# Tuning a nanobody against a Calditrichota glyoxalase-family protein

The target is a Calditrichota protein of the glyoxalase/bleomycin resistance/extradiol dioxygenase family, and the sequence here may be just one domain of it.

Target: MMVLIDEVLETCLYVNDIDVAEEFYSRLLNAAAYSRQGERHVFFRVGKTMLLLFNPDETGKPGSVPAHGARGPGHVAFTVSHARIDFWHARLRELDIEIEQEHDWPSGGKSIYFRDPFNNSLELATKDTWP

The binder is a 119-residue nanobody (VHH).

Starting design: EVQLLESGGGLVQPGGSLRLSCAASGRTSDINRMAWFRQAPGKERELVSEIVRAGFTNYADSVKGRFTISRDNSKNTLYLQMNSLKPEDTAVYYCNAAASDGYFPTDYWGQGTLVTVSS

The predicted pose of the binder on its target:
């Protein structure tokens, strides 16, 4: 019997302003931050998964856990249902977020692409994108 | 450490109004979110309304359009304006704050204030 990794526990994006990140992701996710530490990070729970927003200027310093950091735009996709696509189209406009691209996948999946204030690529995608 | 003190509960007739207050003290700069919960006799404690640091608010469906949450940052005080009160709103109302300076939040609770809506 082979012992395998169960699932992806968390994902992260790098940002350079934790106040701006908290405001943007709180509005997008309709949720309070799970936790925050000064200018180092702000965390959000999204369903069973954690979204971690880190400032690499702080996470690159020596500390209680190994240092990390990346530069340039990252990418995260959030699952939404097919029934909610029109809602999200309207919600993004309400939030004054420009849609960069809409895509229909061969699987039948649908995606809406946009950016956070740090130029990270964000995506709302239906689960059947990946059959 | 955060301390929370509720006030403003009481007896009111159906259709009436009350305003609850929650004074926060201690390390209030660490608060990410404040909320009102309520617990009626024989029921589980339920979220009524919340306000996050960025000012965004949420409401339980049962109170939308009747209750308004607000915050006075200069006084570190949370308010709940309750209008068009119904007997179903009868409960002990609790102030809650989630605070963090690290990986994990800590929840702080007040002792509660009783609201009774009865003719």
């Amino acid at each position: 019997m082979m012992v395998l990794i169960d699932e992806v526990l968390e994902t992260c994006l790098y940002v350079n302003d934790i106040d701006v990140a908290e405001e943007f992701y709180s509005r997008l996710l309709n949720a309070a931050a799970y936790s925050r530490q000064g200018e180092r990070h702000v965390f959000f729970r999204v369903g069973k998964t954690m979204l971690l927003l880190f400032n690499p200027d702080e996470t690159g310093k020596p500390g209680s856990v190994p240092a990390h950091g990346a530069r340039g735009p990252g990418h995260v996709a959030f699952t939404v249902s097919h029934a909610r696509i029109d809602f999200w189209h309207a919600r993004l406009r309400e939030l004054d977020i420009e849609i960069e691209q809409e895509h229909d996948w061969p699987s039948g999946g649908k995606s809406i692409y946009f950016r956070d204030p740090f130029n990270n690529s964000l995506e709302l995608a239906t689960k059947d994108t990946w059959p | 450490e955060v301390q929370l003190l509720e006030s403003g509960g009481g007896l009111v007739q159906p259709g009436g109004s009350l305003r609850l207050s929650c004074a926060a003290s201690g390390r209030t700069s660490d608060i990410n979110r404040m909320a009102w919960f309520r617990q009626a006799p024989g029921k589980e404690r339920e979220l009524v309304s919340e306000i996050v640091r960025a000012g965004f608010t949420n409401y339980a469906d049962s109170v939308k359009g009747r209750f308004t949450i607000s915050r006075d940052n200069s006084k570190n005080t949370l308010y709940l304006q309750m209008n068009s009160l119904k007997p179903e709103d009868t409960a002990v109302y609790y102030c809650n704050a989630a605070a963090s300076d690290g990986y994990f939040p800590t929840d702080y609770w007040g002792q509660g204030t009783l609201v009774t809506v009865s003719s």

The target site runs from a helix (E22, E23, S26, R27) through a loop (N30 to A33) into strands carrying Y34 to Q37, R40, H41 and F43, with loop residues G38 and V65 nearby. Numbering is sequential along each chain and follows no antibody scheme.

All structures and outcomes here are computed, and none comes from an assay. Each trial puts one mutation into the working design, meaning the best so far, and is compared with it.

## Position 103 in CDR3

In the first trial, Y103D in the binder is expected to lower affinity for the target sharply. The tyrosine lies against target H41 and F43 and hydrogen-bonds to R40, while its backbone bonds to S35. With aspartate, no reliable complex emerges. A carboxylate near an arginine sounds attractive, but it probably cannot replace the broad surface of a ring.

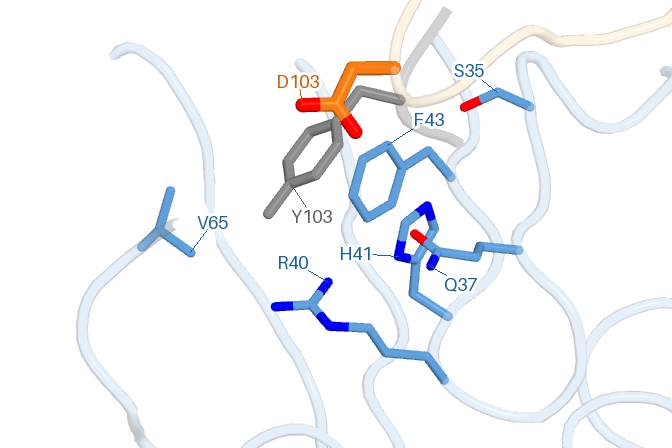
Y103D laid onto the earlier pose near target R40, H41 and F43, with the old side chain gray, the new one orange and target residues blue. Each close-up shows one of several predicted models, with close polar atoms joined by dashes; the text follows the consensus of the predictions, so the two can differ.

Next is the Y103W variant, whose predicted binding is weaker than that of the starting design. Tryptophan keeps the backbone bond to target S35, rests against R40, H41 and F43, and reaches V65. The hydrogen bond to R40 disappears, however. A larger ring evidently fits, though its added surface seems at best to make up for the lost polar contact.

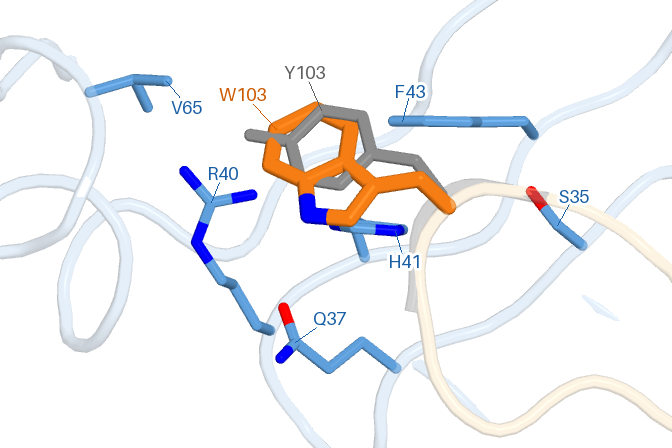
Y103W among target S35, R40, H41, F43 and V65.

## The CDRs along target residues 30 to 36

N32L, in CDR1, is worth a look because it improves predicted binding. The asparagine only grazes target A33, Y34 and S35, whereas leucine settles against A33 and S35. These small residues plausibly leave room for a nonpolar side chain, which is also cheaper to pull out of water than an amide. Binder R53 loses its packing against target E22, but the balance is favorable, and N32L joins the working design.

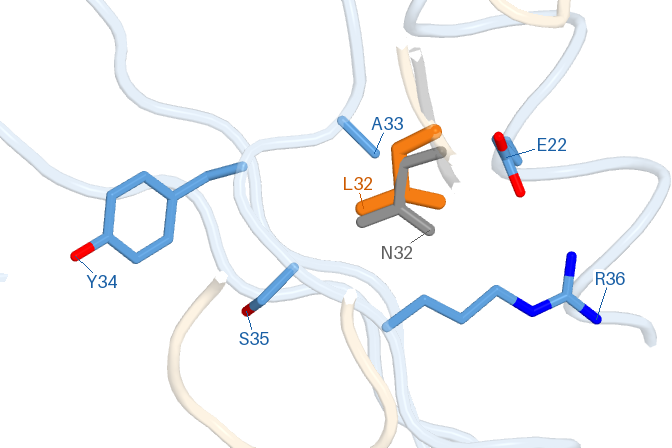
N32L beside target A33, Y34 and S35.

S100D in the binder's CDR3 is expected to lower affinity a great deal. The serine sits against target S35 and hydrogen-bonds to the backbone of R36, and the aspartate variant has no dependable docked structure. Aspartate is larger, charged and unable to donate a hydrogen bond, any of which could be a problem so close to the target's main chain.

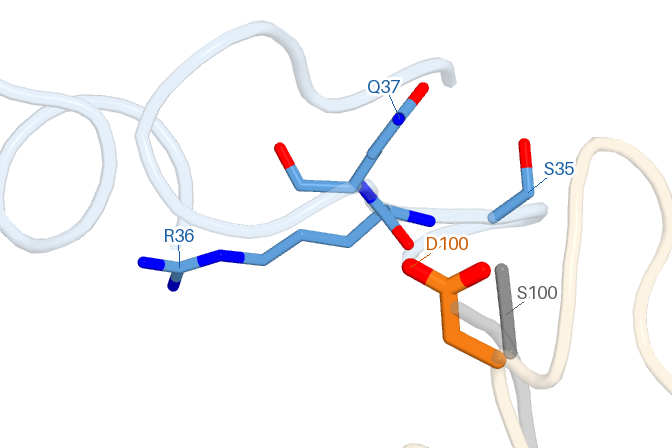
S100D superposed on the earlier pose, next to target S35, R36 and Q37.

For V52Y, in CDR2, modelled binding is weaker than that of the working design. Valine simply touches target A32. Tyrosine spreads across N30, A31 and A32 and adds a hydrogen bond to the N30 backbone. Those contacts don't explain the decline, so a richer-looking interface need not be a better one. Valine stays.

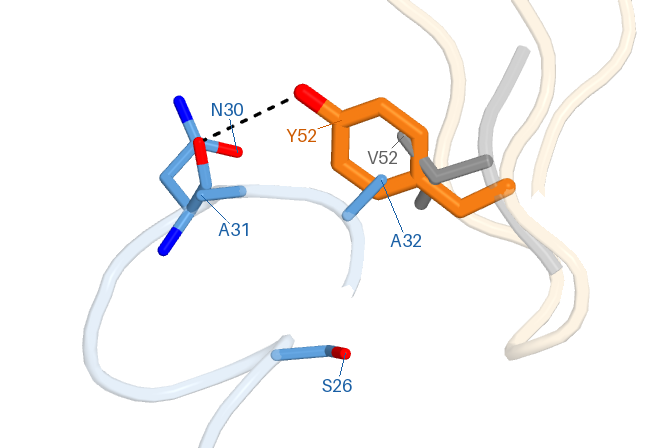
V52Y facing target N30, A31 and A32.

P105I, back in CDR3, deserves a look because it severely impairs predicted binding. Proline rests against the ring of target Y34, and with isoleucine the binder cannot be placed with confidence. Both residues are nonpolar, so hydrophobicity alone appears insufficient. Proline also restricts its own backbone, which may hold the loop in the shape this site requires.

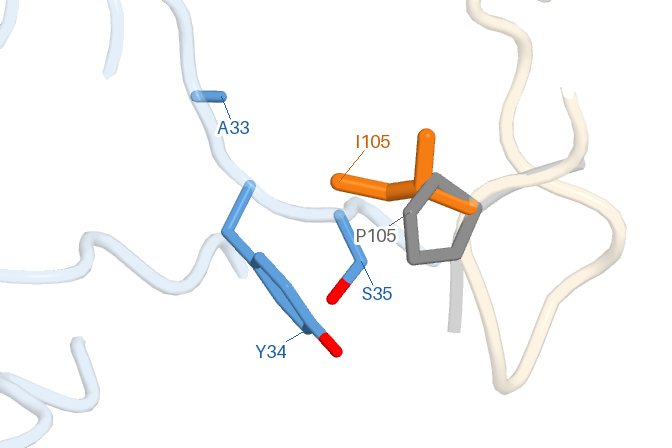
P105I overlaid on the earlier pose by target A33, Y34 and S35.

## Position 32 in CDR1

L32H in the binder is expected to lower affinity. Leucine's close fit against target A33 and S35 gives way to glancing contacts with E22, A33, Y34, S35 and R36. The flat, polar imidazole seems to approach many residues without seating against any, much like the original asparagine.

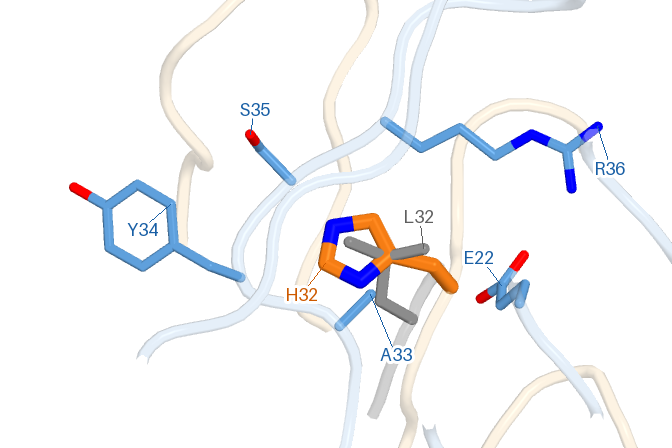
L32H near target E22, A33, Y34, S35 and R36.

With the L32E variant, predicted binding is far weaker than that of the working design. No trustworthy arrangement of the complex is found. Glutamate would put a charge where leucine covers target A33 and S35, and partly burying it is likely to be costly. Repulsion from nearby target E22 could add to that, even with R36 also close.

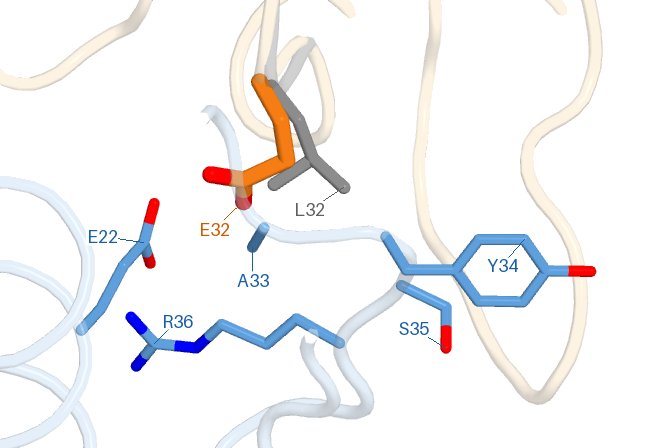
L32E placed on the earlier pose, with target E22, A33, S35 and R36 around it.

L32G is instructive because it greatly impairs modelled binding. Glycine makes no lasting contact with the target, and the backbone-to-backbone hydrogen bond between binder G102 and target R36 is lost too. A CDR1 mutation thus affects a CDR3 contact, suggesting that a side chain at 32 helps support the neighboring loop. Leucine remains in the working design.

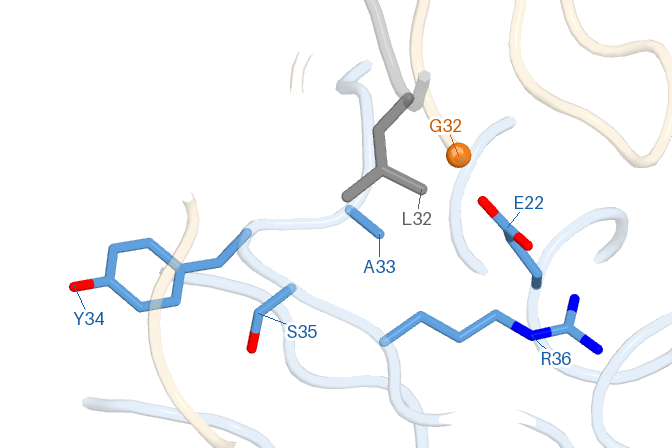
L32G opposite target A33, Y34, S35 and R36.

## CDR3 against the strands

S100G in the binder is expected to lower affinity. Without the serine side chain, the contact with target S35 and the hydrogen bond to the R36 backbone both go, leaving only a light brush with R36. Binder N58 regains a hydrogen bond to target N30 that the starting design had, but this does not compensate. Together with S100D, the result suggests that the position needs a small, neutral hydrogen-bonding group.

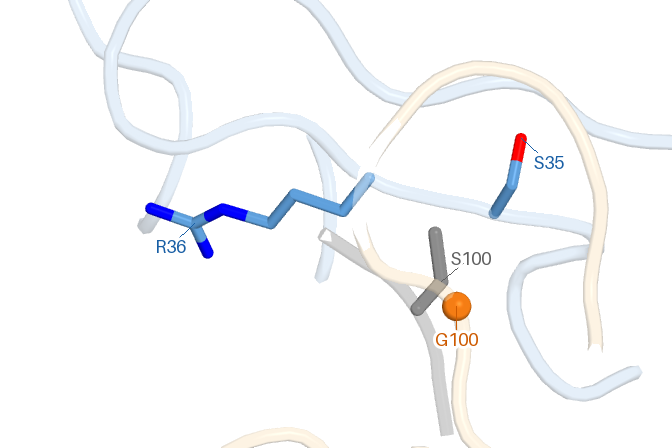
S100G alongside target S35 and R36.

The G102R variant is assessed next, and its computed binding is much weaker than that of the working design. Glycine's backbone hydrogen-bonds to the backbone of target R36 and also to H41. Arginine yields no credible binding mode. Main chains must come close to pair like this, so there may be no space for a side chain.

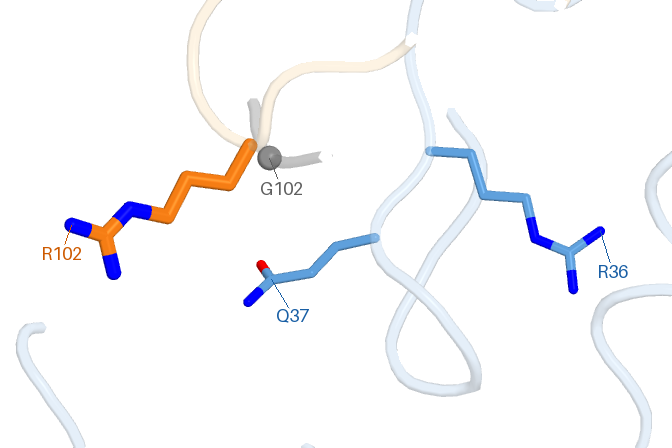
G102R mapped onto the earlier pose near target R36 and Q37.

Y103W merits a second look, now with L32 present, because this time it doesn't appreciably move predicted binding. Tryptophan again keeps the backbone bond to target S35 and lacks the hydrogen bond to R40. It leans on R40, F43 and V65, though no longer on H41. The contacts don't reveal why it fares better than before. It offers no gain in either background, so tyrosine is kept.

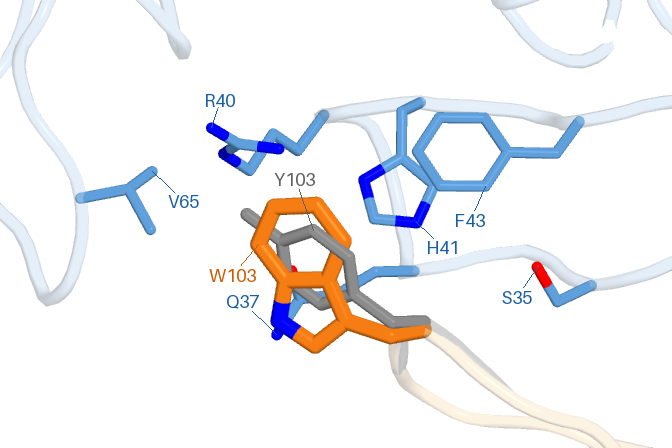
Y103W in the L32 background, with target S35, R40, H41, F43 and V65.

G102D in the binder is expected to lower affinity steeply. The complex becomes too uncertain to show whether the backbone bonds to target R36 and H41 survive. Since negative and positive side chains both do badly, the sign of the charge is unlikely to be the issue. Crowding, or a backbone conformation that favors glycine, would account for both.

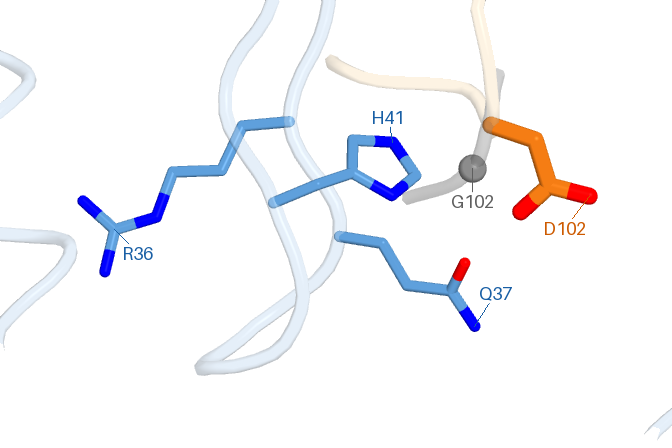
G102D set on the earlier pose beside target R36, Q37 and H41.

For the P105W variant, predicted binding is far weaker than that of the working design. In principle, an indole could stack on target Y34 where proline now lies, but no well-defined complex results. As with isoleucine, the likely explanation is that the replacement lacks proline's compact shape and backbone constraint.

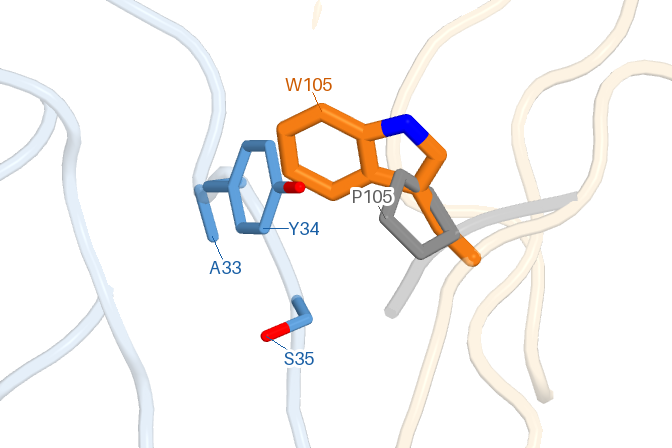
P105W superposed on the earlier pose at target A33, Y34 and S35.

## The helix and strand ends of the site

F56M, in CDR2, is worth a look because it improves predicted binding. In the working design, phenylalanine lies against only S26 of the target, while methionine extends across S26, R27 and N30. A flexible, unbranched side chain can probably follow the end of the helix better than a rigid ring, including the aliphatic part of R27. F56M is carried forward alongside N32L.

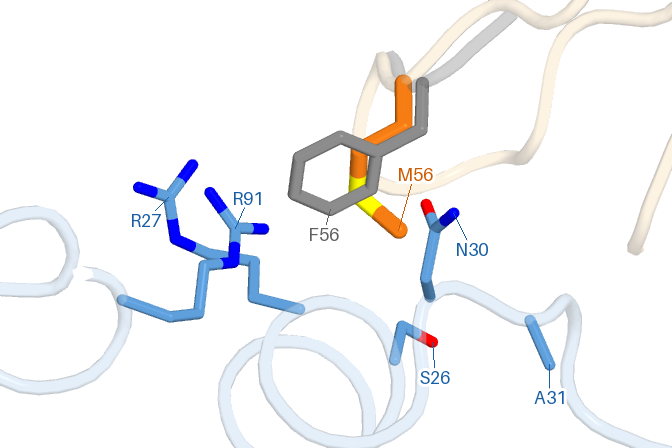
F56M by target S26, R27 and N30.

G102K in the binder is expected to lower affinity heavily. Once glycine, with its backbone bonds to target R36 and H41, is replaced, the binder again finds no convincing placement. Lysine's flexibility does not help, which fits a position that is short of room. All the replacements tried here are charged, though, so a small neutral residue remains untested.

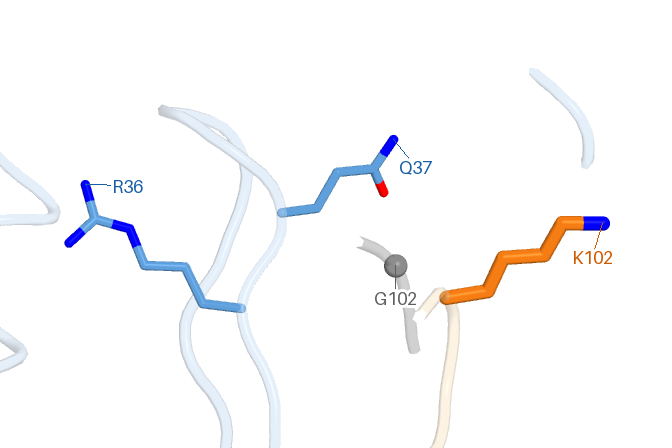
G102K overlaid on the earlier pose next to target R36 and Q37.

In the D101A variant, modelled binding is much weaker than that of the working design. The aspartate only skims target R36, Q37 and G38, yet alanine leaves the docking unresolved. Such faint contacts don't explain so large a loss. The carboxylate might help shape CDR3 or provide longer-range attraction to the target's arginines, but this trial cannot distinguish the two.

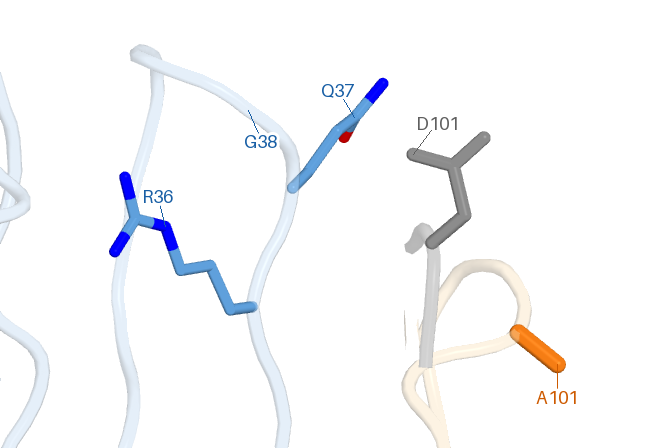
D101A placed on the earlier pose near target R36, Q37 and G38.

## What this target wants from a binder

The best design overall is N32L+F56M. It is predicted to bind better than the starting design, and its interface is modelled with confidence.

Final design: EVQLLESGGGLVQPGGSLRLSCAASGRTSDILRMAWFRQAPGKERELVSEIVRAGMTNYADSVKGRFTISRDNSKNTLYLQMNSLKPEDTAVYYCNAAASDGYFPTDYWGQGTLVTVSS

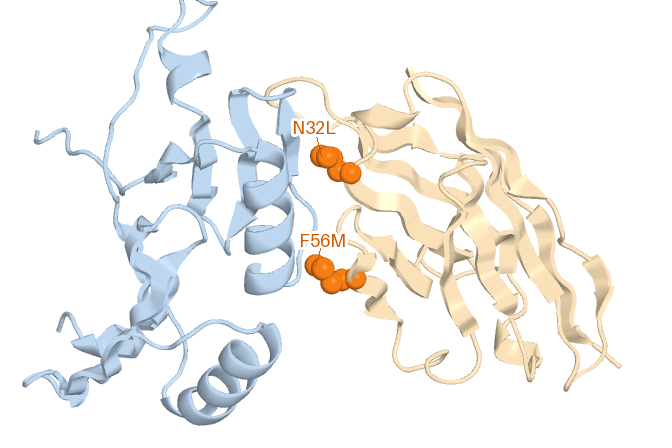
The whole final complex, with the target pale blue, the binder pale orange and the side chains of N32L and F56M as orange spheres.

The predictions favor keeping the CDR3 segment that carries the interface along the target's strands. That means a small hydroxyl at binder 100 for the backbone of target R36, aspartate at 101, and glycine at 102 for close main-chain pairing. Position 103 suits an aromatic ring against target H41 and F43, preferably tyrosine, which also bonds to R40. Proline is favored at 105, where it lies against target Y34 together with binder F104.

The predicted gains come from nonpolar, nonaromatic side chains in the other loops: leucine at binder 32 against target A33 and S35, and methionine at 56 across target S26, R27 and N30. At binder 52, compact valine is preferred to tyrosine over target A32. Binder R33 also touches A32, and R53 forms a salt bridge with target E22 while sitting near the like charge of R36, but neither arginine is varied here.

The predictions argue against adding charge at binder 32, 100, 102 or 103, trimming the side chains at 32, 100 or 101, and putting a larger hydrophobic residue at 105. On this target, they favor a close fit and an intact CDR3 over sheer contact area.